# Tuning a nanobody against a bacterial DUF1428 protein

A tryptophan on a β-strand is the landmark of this site on a bacterial DUF1428 family protein. Nearby lie a helix with several charged residues and loops rich in methionine.

Target sequence: MSQYFDAFVIPVPRANLETYKRISKEWGNAHLRHGALYFSDSISDDAKSGKITSFPQAVQLKDDEVIALGWVVYRNKEDRDRISKAVMEDPQLKESMDPSKMPFDGKRMFWGGFESIIGLAGGR

Starting nanobody, numbered sequentially along the chain: EVQLQASGGGLVQAGGSLRLSCAASRSISLFFTSGWYRQAPGKQRELVASISYDDSTDYPDSVKGRFAISRDNAENTVYLQMNSLKPEDTAVYYCNTKFFSSVEFWGQGTQVTVSS

Structure prediction before any mutation:
């Protein structure tokens, strides 16, 4: 069974990281509450600029920002569509879904859905 | 639930202008792509303008240069400015918005009639 993923790439001002973490946790919990399999959000540590392209270039990263890379994992695309709707309508997220209160420039973020083509797990 | 209310239609002479409004019951700027469609009698509904979360816009050749989509995030409203109207622009106009390009919400139609 092919899993489905949403990925988010977000330029986050360092000064806003505490607020961003809180909002990200609310987003993640909402997804899990509605049936997503996994949620994770990470900030850049070793993301160098490239000549042609790179993570910093993709979001027009400013000197005072880091890159957040968010993941949501779903059982399949049908679940992703159902869960995404439920999250958008979740009353516990009304403030977190307000673009005017986002601690980052939403116009420089991007996102997309991905169909898993290989799924491997490490360990025993 | 996202509720959309379209308004601003009416009767106008060829060469005239109209501005349509699509008011949303909540914010639809982040993660949403909004658009205007039209359907003339006996025809299929067709896209006439779209606007993405980053303000990217798209238009079919039939209206490009004459129609302009915009939005006001403070009012949760998407607009369609229609200029240089032609009789062939006569249709019922519908607005919609898509969450993550998959979950669609539609408004009721507003009639635009362009007389010769």
């Amino acid at each position: 069974m092919s899993q489905y993923f949403d990925a988010f790439v977000i330029p986050v001002p360092r000064a806003n990281l505490e607020t961003y973490k809180r909002i990200s946790k609310e987003w993640g919990n909402a997804h899990l509450r509605h049936g997503a399999l996994y949620f994770s959000d990470s900030i850049s540590d070793d993301a160098k600029s490239g000549k042609i392209t790179s993570f910093p270039q993709a979001v027009q990263l400013k000197d005072d920002e880091v890159i957040a890379l968010g993941w949501v994992v779903y059982r399949n695309k049908e679940d992703r569509d159902r869960i995404s709707k439920a999250v958008m309508e979740d009353p516990q997220l009304k403030e977190s879904m307000d673009p005017s209160k986002m601690p980052f420039d939403g116009k420089r973020m991007f996102w997309g859905g991905f169909e898993s083509i290989i799924g491997l797990a490490g360990g025993r | 639930e996202v509720q959309l209310q379209a308004s601003g239609g009416g009767l106008v002479q060829a060469g005239g202008s109209l501005r349509l409004s699509c008011a949303a019951s909540r914010s639809i700027s982040l993660f949403f792509t909004s658009g205007w469609y039209r359907q003339a009698p006996g025809k299929q509904r067709e896209l006439v303008a779209s606007i993405s979360y980053d303000d990217s816009t798209d238009y079919p050749d039939s209206v490009k240069g004459r129609f302009a989509i915009s939005r006001d995030n403070a009012e949760n409203t998407v607009y369609l400015q229609m200029n240089s109207l032609k009789p062939e622009d006569t249709a019922v106009y519908y607005c919609n918005t898509k969450f993550f390009s998959s979950v669609e919400f539609w408004g009721q139609g507003t009639q635009v009639t362009v007389s010769s």

Every structure and binding effect here is a computed prediction, not a measurement. Each variant is made from, and compared with, the best design so far. Mutations are always in the nanobody, which starts without a reliable binding pose.

## 1. p.Phe99Leu, p.Phe105Trp

With p.Phe99Leu and p.Phe105Trp in CDR3, predicted affinity is higher. A defined pose emerges: Leu99 rests against the target's Ser84 and Met88, while Trp105 covers Lys85, Met88 and Glu89 and hydrogen-bonds to Glu89. Tryptophan's broad ring and NH donor plausibly suit this partly greasy, partly charged helix. Both mutations are kept.

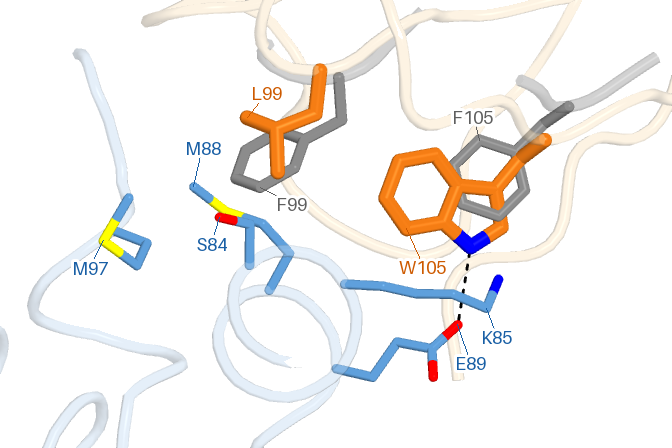
p.Phe99Leu and p.Phe105Trp near target Ser84, Lys85, Met88 and Glu89, with old side chains gray, new ones orange and target residues blue. Throughout, dashed lines are the polar contacts of just the one model drawn; some don't hold up in repeat predictions, and the text doesn't count them.

## 2. p.Leu30Arg, p.Ser101Asp, p.Glu104Ile

Together, p.Leu30Arg, p.Ser101Asp and p.Glu104Ile are predicted to destabilize the complex severely. No reliable pose remains. Ser101 and Glu104 contribute little contact, whereas CDR1's Leu30 lies against the target's Met102 and Phe104, a nonpolar patch that may reject arginine.

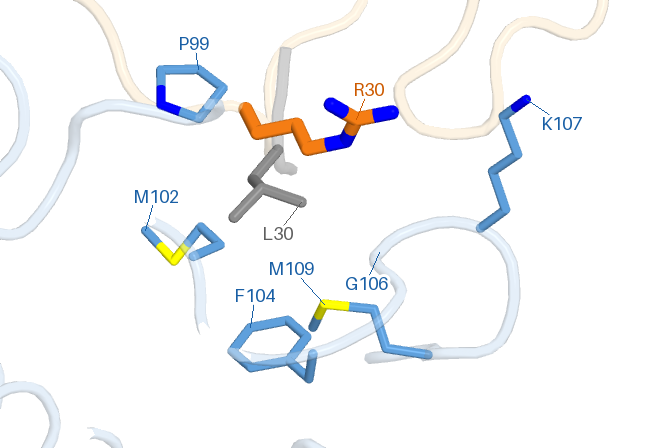
p.Leu30Arg near target Met102 and Phe104.

## 3. p.Tyr53Phe, p.Ser102Lys

A variant with p.Tyr53Phe and p.Ser102Lys is far less likely to bind, by the model. Its pose is unresolved. Phenylalanine lacks the hydroxyl of CDR2's Tyr53, which hydrogen-bonds to the target's Met109 backbone and touches Trp111. Lysine replaces a small serine bonded to target Arg80 and Asp81. Either loss could matter.

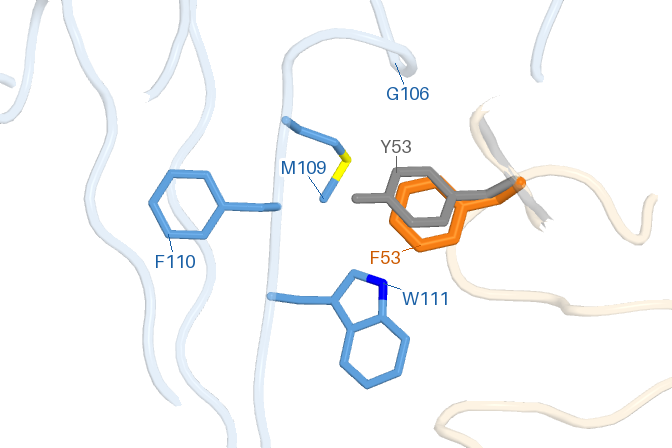
p.Tyr53Phe laid onto the earlier design's pose, near target Met109 and Trp111.

## 4. p.Phe100Pro, p.Trp105Tyr

Introducing p.Phe100Pro and p.Trp105Tyr lowers predicted affinity sharply. Placement becomes uncertain, so neither Phe100's contacts with target Phe8, Arg80, Ser84 and Trp111 nor Trp105's hold on the helix can be counted on. Proline may distort CDR3, and tyrosine may not reproduce tryptophan's fit.

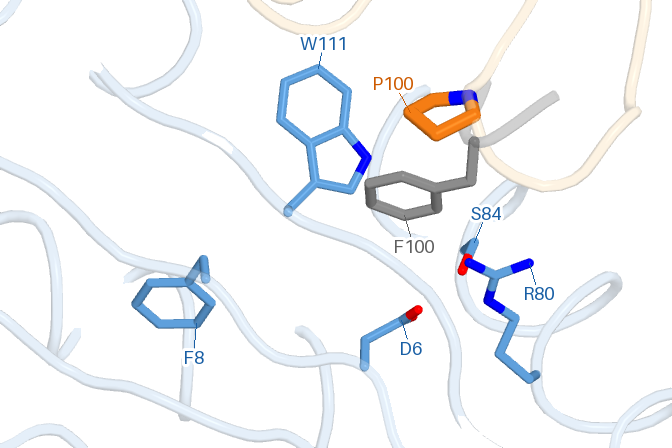
p.Phe100Pro near target Phe8, Arg80, Ser84 and Trp111.

## 5. p.Tyr53His, p.Phe100Gly

The pair p.Tyr53His and p.Phe100Gly is predicted to stabilize the complex. His53 preserves the hydrogen bond to the target's Met109 backbone, while Gly100 only grazes Trp111. The binder's Leu99 now reaches Trp111 and its Arg26 bonds to the Glu89 and Asp90 backbone, although Ser102 loses its bond to Arg80. Shedding bulk may let the loops settle differently. Both mutations carry forward.

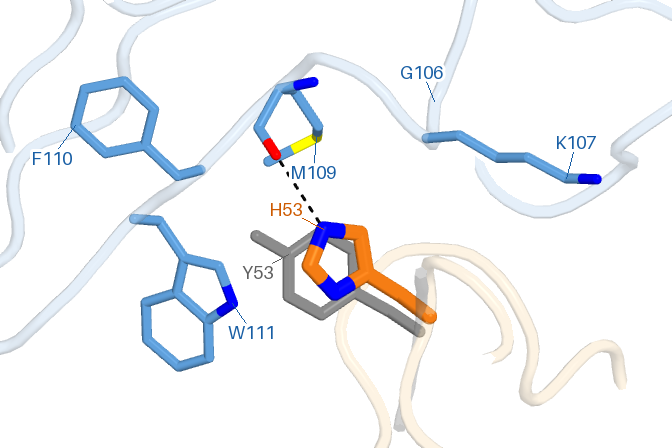
p.Tyr53His near target Met109 and Trp111.

## 6. p.Phe32Val, p.Trp105Glu

Predicted affinity is much lower with p.Phe32Val and p.Trp105Glu. Val32 loses phenylalanine's contact with the target's Met88. Glu105 forms a salt bridge with target Lys85 but sits close to the like-charged Glu89, and binder Arg26 loses backbone bonds. One ion pair seems a poor substitute for the tryptophan ring.

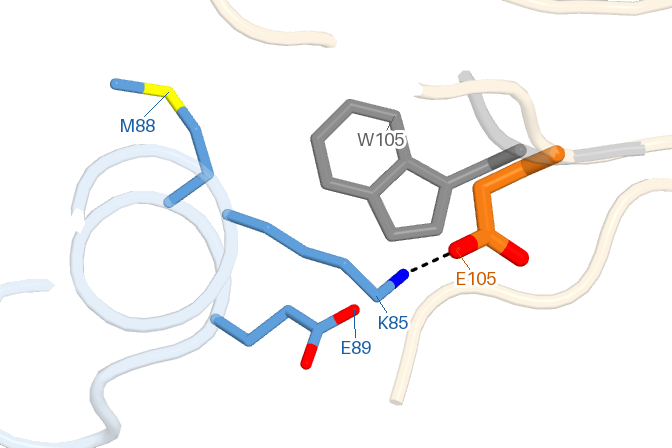
p.Trp105Glu near target Lys85, Met88 and Glu89.

## 7. p.Leu30Asn, p.Asp54Glu

Combining p.Leu30Asn with p.Asp54Glu makes the nanobody much less likely to bind, by the model. Polar Asn30 only brushes the target's Met102 and leaves Phe104. Glu54 keeps its charge but largely loses aspartate's contact with target Lys107. Looser packing at both spots is a plausible cause.

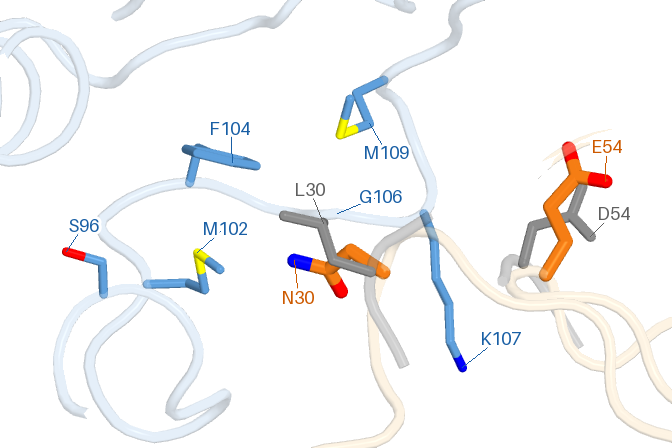
p.Leu30Asn and p.Asp54Glu near target Met102, Phe104 and Lys107.

## 8. p.Ser27Met, p.His53Asp

The mutations p.Ser27Met and p.His53Asp lower predicted affinity. Met27 lies against the target's Met97 and Pro99 but gives up serine's bond to the Met97 backbone. Asp53 loses histidine's bond to the target's Met109 backbone, perhaps because a carboxylate cannot donate one.

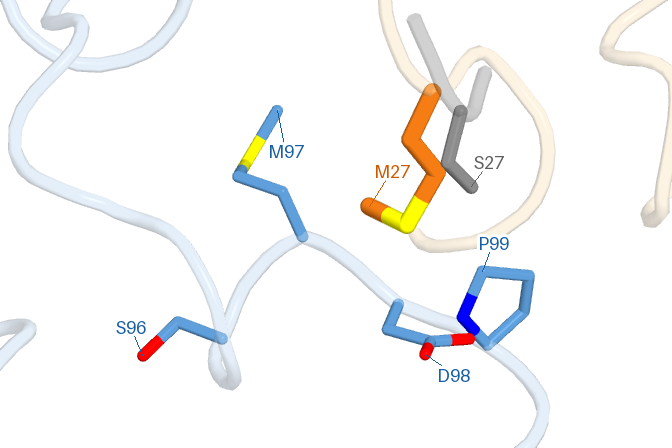
p.Ser27Met near target Met97 and Pro99.

## 9. p.Leu30Gly, p.Phe32Tyr

In CDR1, p.Leu30Gly and p.Phe32Tyr are predicted to destabilize the complex strongly. Gly30 has no side chain to cover the target's Met102 and Phe104, Tyr32 loses steady contact with Met88, and binder Leu99 slips off Ser84. Lost nonpolar packing probably contributes.

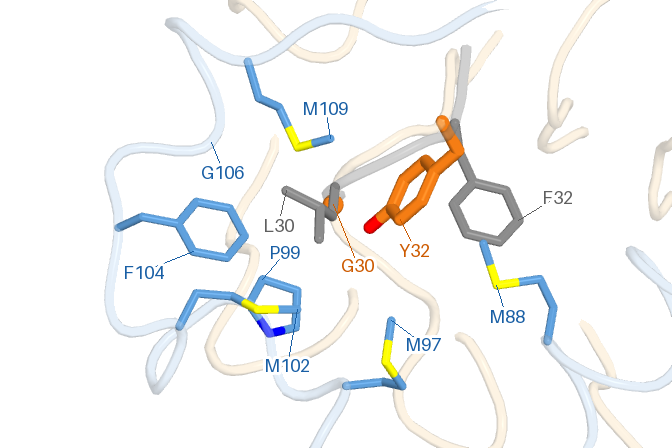
p.Leu30Gly and p.Phe32Tyr near target Met88, Met102 and Phe104.

## 10. p.Ser29Phe, p.Asp54Trp, p.Glu104Asp

With p.Ser29Phe, p.Asp54Trp and p.Glu104Asp, binding is less likely, by the model. Phe29 finds no steady partner, and Asp104, like glutamate, only skims the target's Lys85. Trp54 trades contact with target Lys107 for Phe110 and a bond to the Met109 backbone. These contacts do not clearly explain the decline.

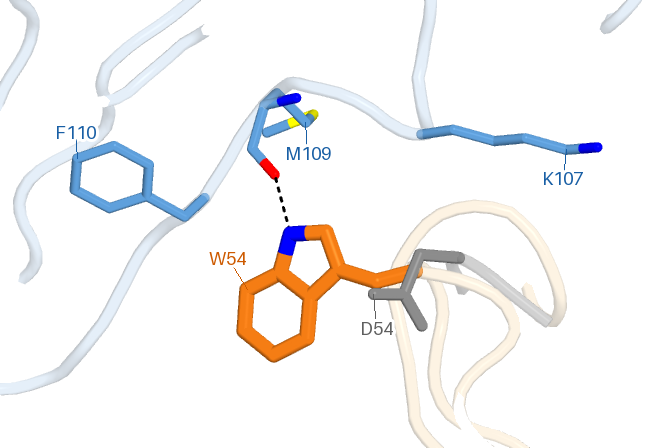
p.Asp54Trp near target Lys107, Met109 and Phe110.

## 11. p.Leu30Ser, p.Trp105Phe

Predicted affinity falls steeply with p.Leu30Ser and p.Trp105Phe. The model no longer settles on a pose. Serine offers little to the target's Met102 and Phe104, and phenylalanine cannot hydrogen-bond to Glu89. Their shares of the loss cannot be separated.

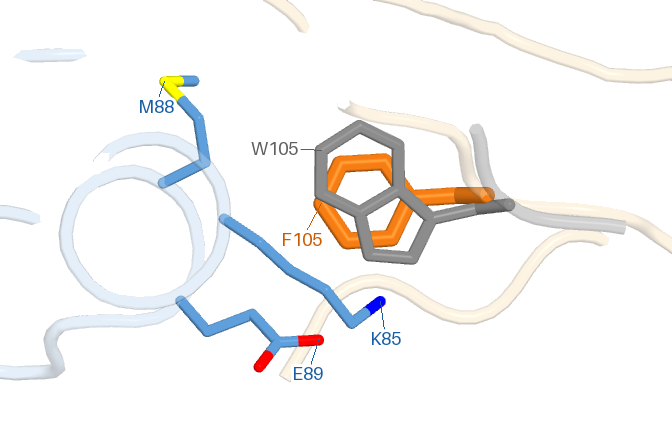
p.Trp105Phe near target Lys85, Met88 and Glu89.

## 12. p.Phe31Ile, p.Asp54Trp

Pairing p.Phe31Ile with p.Asp54Trp is predicted to destabilize the complex greatly. No dependable pose survives. Phe31 normally sits among the target's Phe8, Trp27, Met88, Met109 and Trp111, a cluster that branched isoleucine may fill poorly. Trp54 still allows a pose in variant 10, which casts suspicion on Ile31.

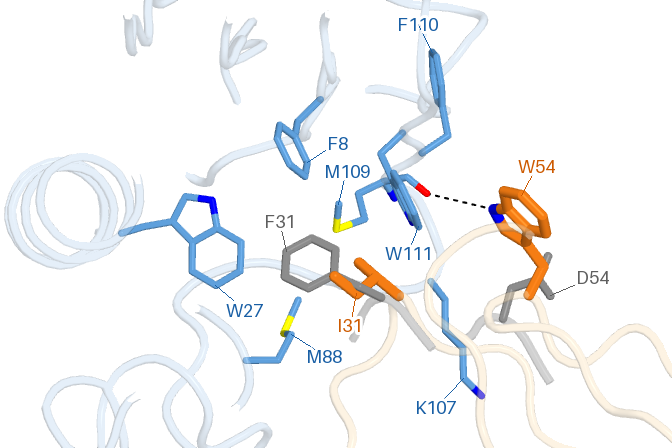
p.Phe31Ile and p.Asp54Trp near target Phe8, Trp27, Lys107 and Trp111.

## 13. p.Ser27Glu, p.Ser29Thr, p.Phe32Glu

The trio p.Ser27Glu, p.Ser29Thr and p.Phe32Glu leaves predicted affinity about unchanged. Glu27 loses the bond to the target's Met97 backbone and nears the like-charged Asp98. Glu32 leaves target Met88, but Thr29 picks up Met88 and Met97. Gains may offset losses, and Phe32 appears replaceable in this setting. The mutations are not kept.

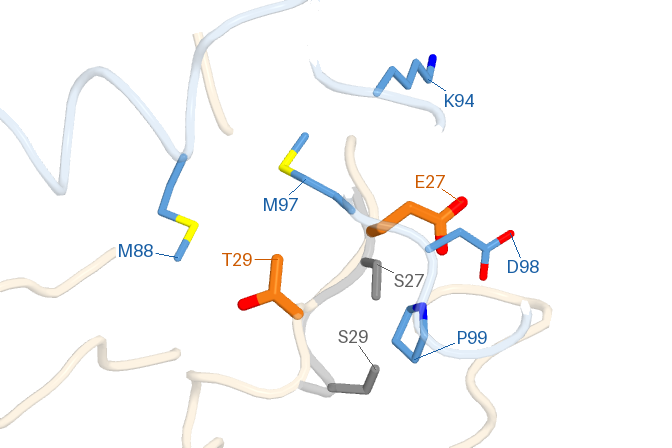
p.Ser27Glu and p.Ser29Thr near target Met88, Met97 and Asp98.

## 14. p.Ser29Thr, p.Phe32Met, p.Asp54Lys

Carrying p.Ser29Thr, p.Phe32Met and p.Asp54Lys, the nanobody is less likely to bind, by the model. All three positions keep their target partners: Pro99 (faintly), Met88 and Lys107, respectively. Contacts alone do not explain the drop, though placing Lys54 beside another lysine may be unfavorable.

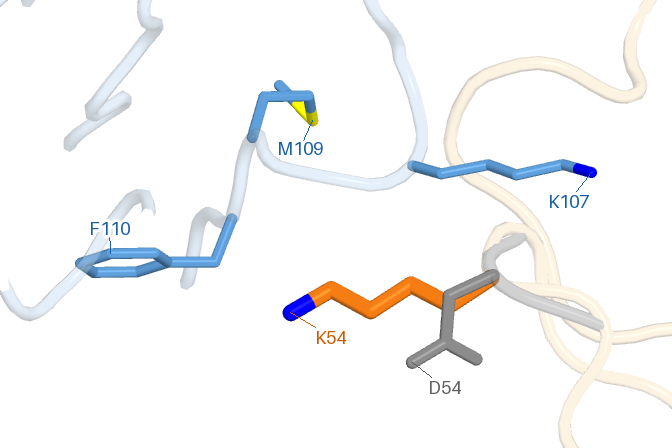
p.Asp54Lys near target Lys107.

## 15. p.Phe31Ser, p.Gly100Asp

Predicted affinity is lower with p.Phe31Ser and p.Gly100Asp. Of the target's nonpolar cluster, Ser31 retains only Trp111. Asp100 forms a salt bridge with target Arg80 but sits near Asp81, which loses its bond to binder Ser102. Vacated space and charge repulsion may outweigh the new ion pair.

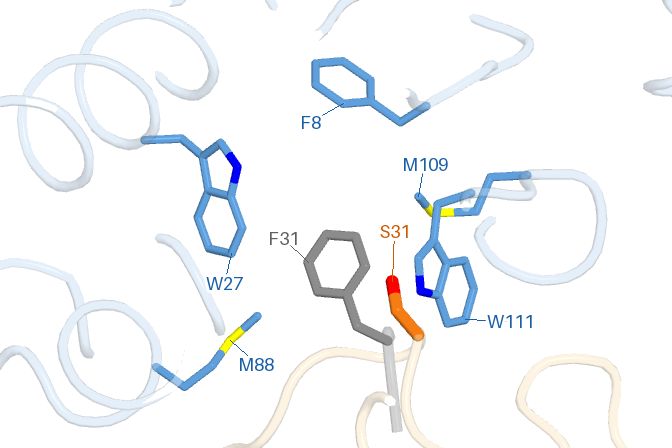
p.Phe31Ser near target Phe8, Trp27, Met88, Met109 and Trp111.

## 16. p.Ser27Asn, p.Leu99Phe, p.Ser102Leu

Adding p.Ser27Asn, p.Leu99Phe and p.Ser102Leu is predicted to destabilize the complex markedly. Asn27 keeps the bond to the target's Met97 backbone, and Phe99 keeps leucine's partners. The clearest loss is at Leu102, which touches target Asp81 but cannot make serine's hydrogen bonds to Lys77 and Asp81.

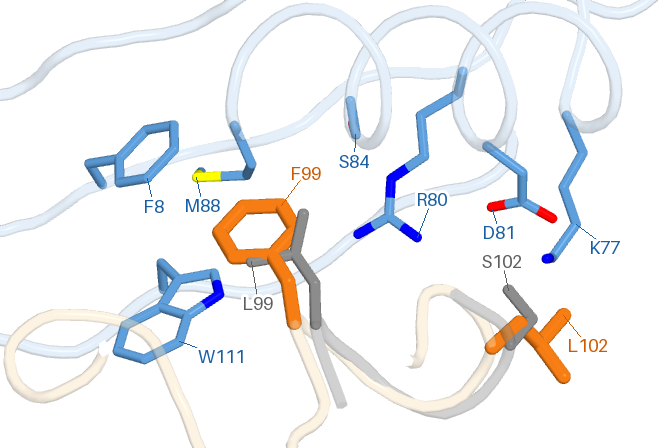
p.Leu99Phe and p.Ser102Leu near target Lys77, Asp81, Ser84 and Met88.

## 17. p.Ser29Leu, p.Phe31Tyr, p.Gly100Asn

With p.Ser29Leu, p.Phe31Tyr and p.Gly100Asn, the nanobody is more likely to bind, by the model. Tyr31 keeps the target's Trp111 but shifts toward Pro99 and Met102, hydrogen-bonding to the Gly106 backbone. Asn100 bonds to target Arg80 without bringing a charge near Asp81, while Leu29 only grazes Met88. Binder Leu30 leaves Met102, and Phe32 gains Trp111. The new hydrogen bonds plausibly help, and all three mutations are kept.

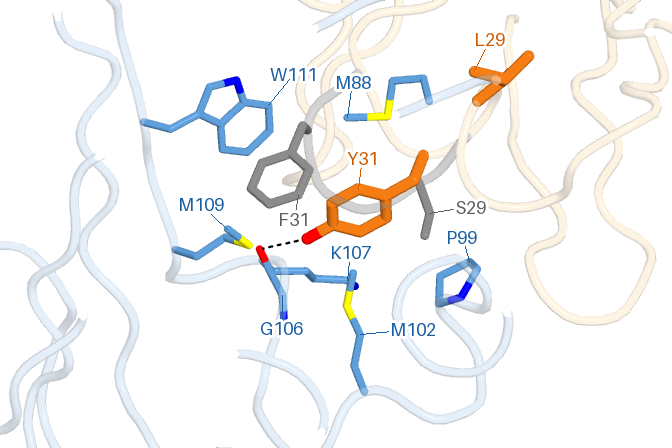
p.Phe31Tyr and p.Ser29Leu near target Met88, Pro99, Met102, Gly106 and Trp111, with the old binder laid onto the new pose.

## 18. p.Tyr31Phe, p.Leu99Tyr

Applying p.Tyr31Phe and p.Leu99Tyr lowers predicted affinity. Phe31 lies against the target's Met109 and Trp111, without the Gly106 bond. Tyr99 keeps target Ser84 and Met88, but binder Trp105 loses Lys85. The missing hydroxyl at 31 or crowding at 99 could be responsible.

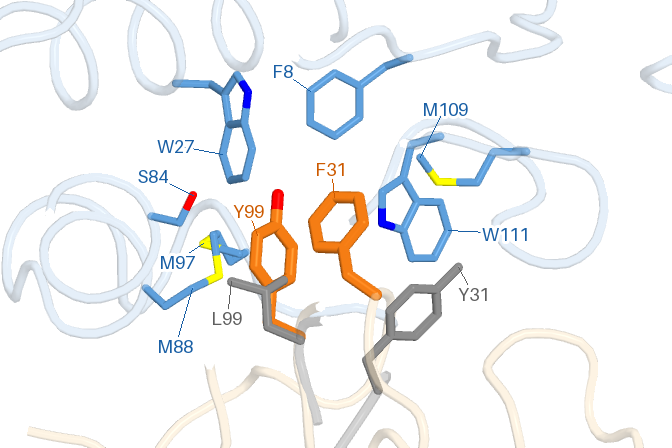
p.Tyr31Phe and p.Leu99Tyr near target Ser84, Met88, Met109 and Trp111, with the old binder laid onto the new pose.

## The final design

Variant 17 is the best overall, with a confidently modelled interface and far higher predicted affinity than the start. It carries p.Ser29Leu, p.Phe31Tyr, p.Tyr53His, p.Phe99Leu, p.Phe100Asn and p.Phe105Trp.

Final sequence: EVQLQASGGGLVQAGGSLRLSCAASRSILLYFTSGWYRQAPGKQRELVASISHDDSTDYPDSVKGRFAISRDNAENTVYLQMNSLKPEDTAVYYCNTKLNSSVEWWGQGTQVTVSS

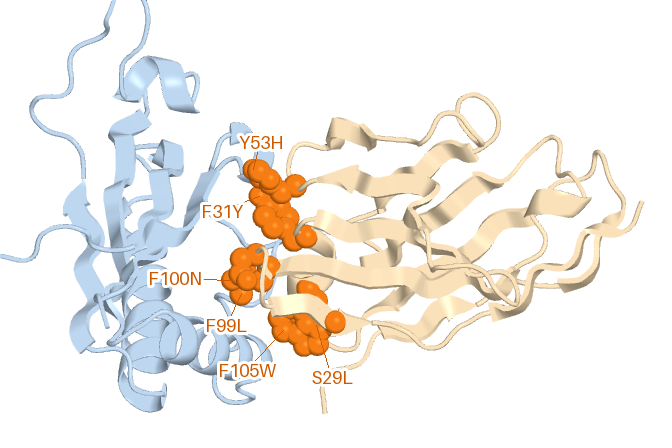
The whole final complex, with the target pale blue, the binder pale orange and side chains that differ from the start as orange spheres.

## What this target wants

No mutation is tested alone, so these preferences are inferences. On the target's helix, the predictions favor compact, nonpolar Leu99 against Ser84 and Met88, and Trp105 spanning Lys85 to Glu89. Small, neutral polar side chains, Asn100 and Ser102, supply hydrogen bonds to the target's Arg80 and Asp81.

Around the target's Trp111, they favor aromatic rings that also bond to backbone: the binder's Tyr31 to Gly106 and His53 to Met109. Binder Phe32 adds packing, while Asp54 and Asp55 meet the target's Lys107.

The predictions argue against acids at binder positions 100 and 105, where each salt bridge comes with a like-charged neighbor, and against bulk at 102 or losing the ring at 31. Every variant replacing Trp105 or Leu30 fares far worse, although Leu30 is not among the final design's main contacts.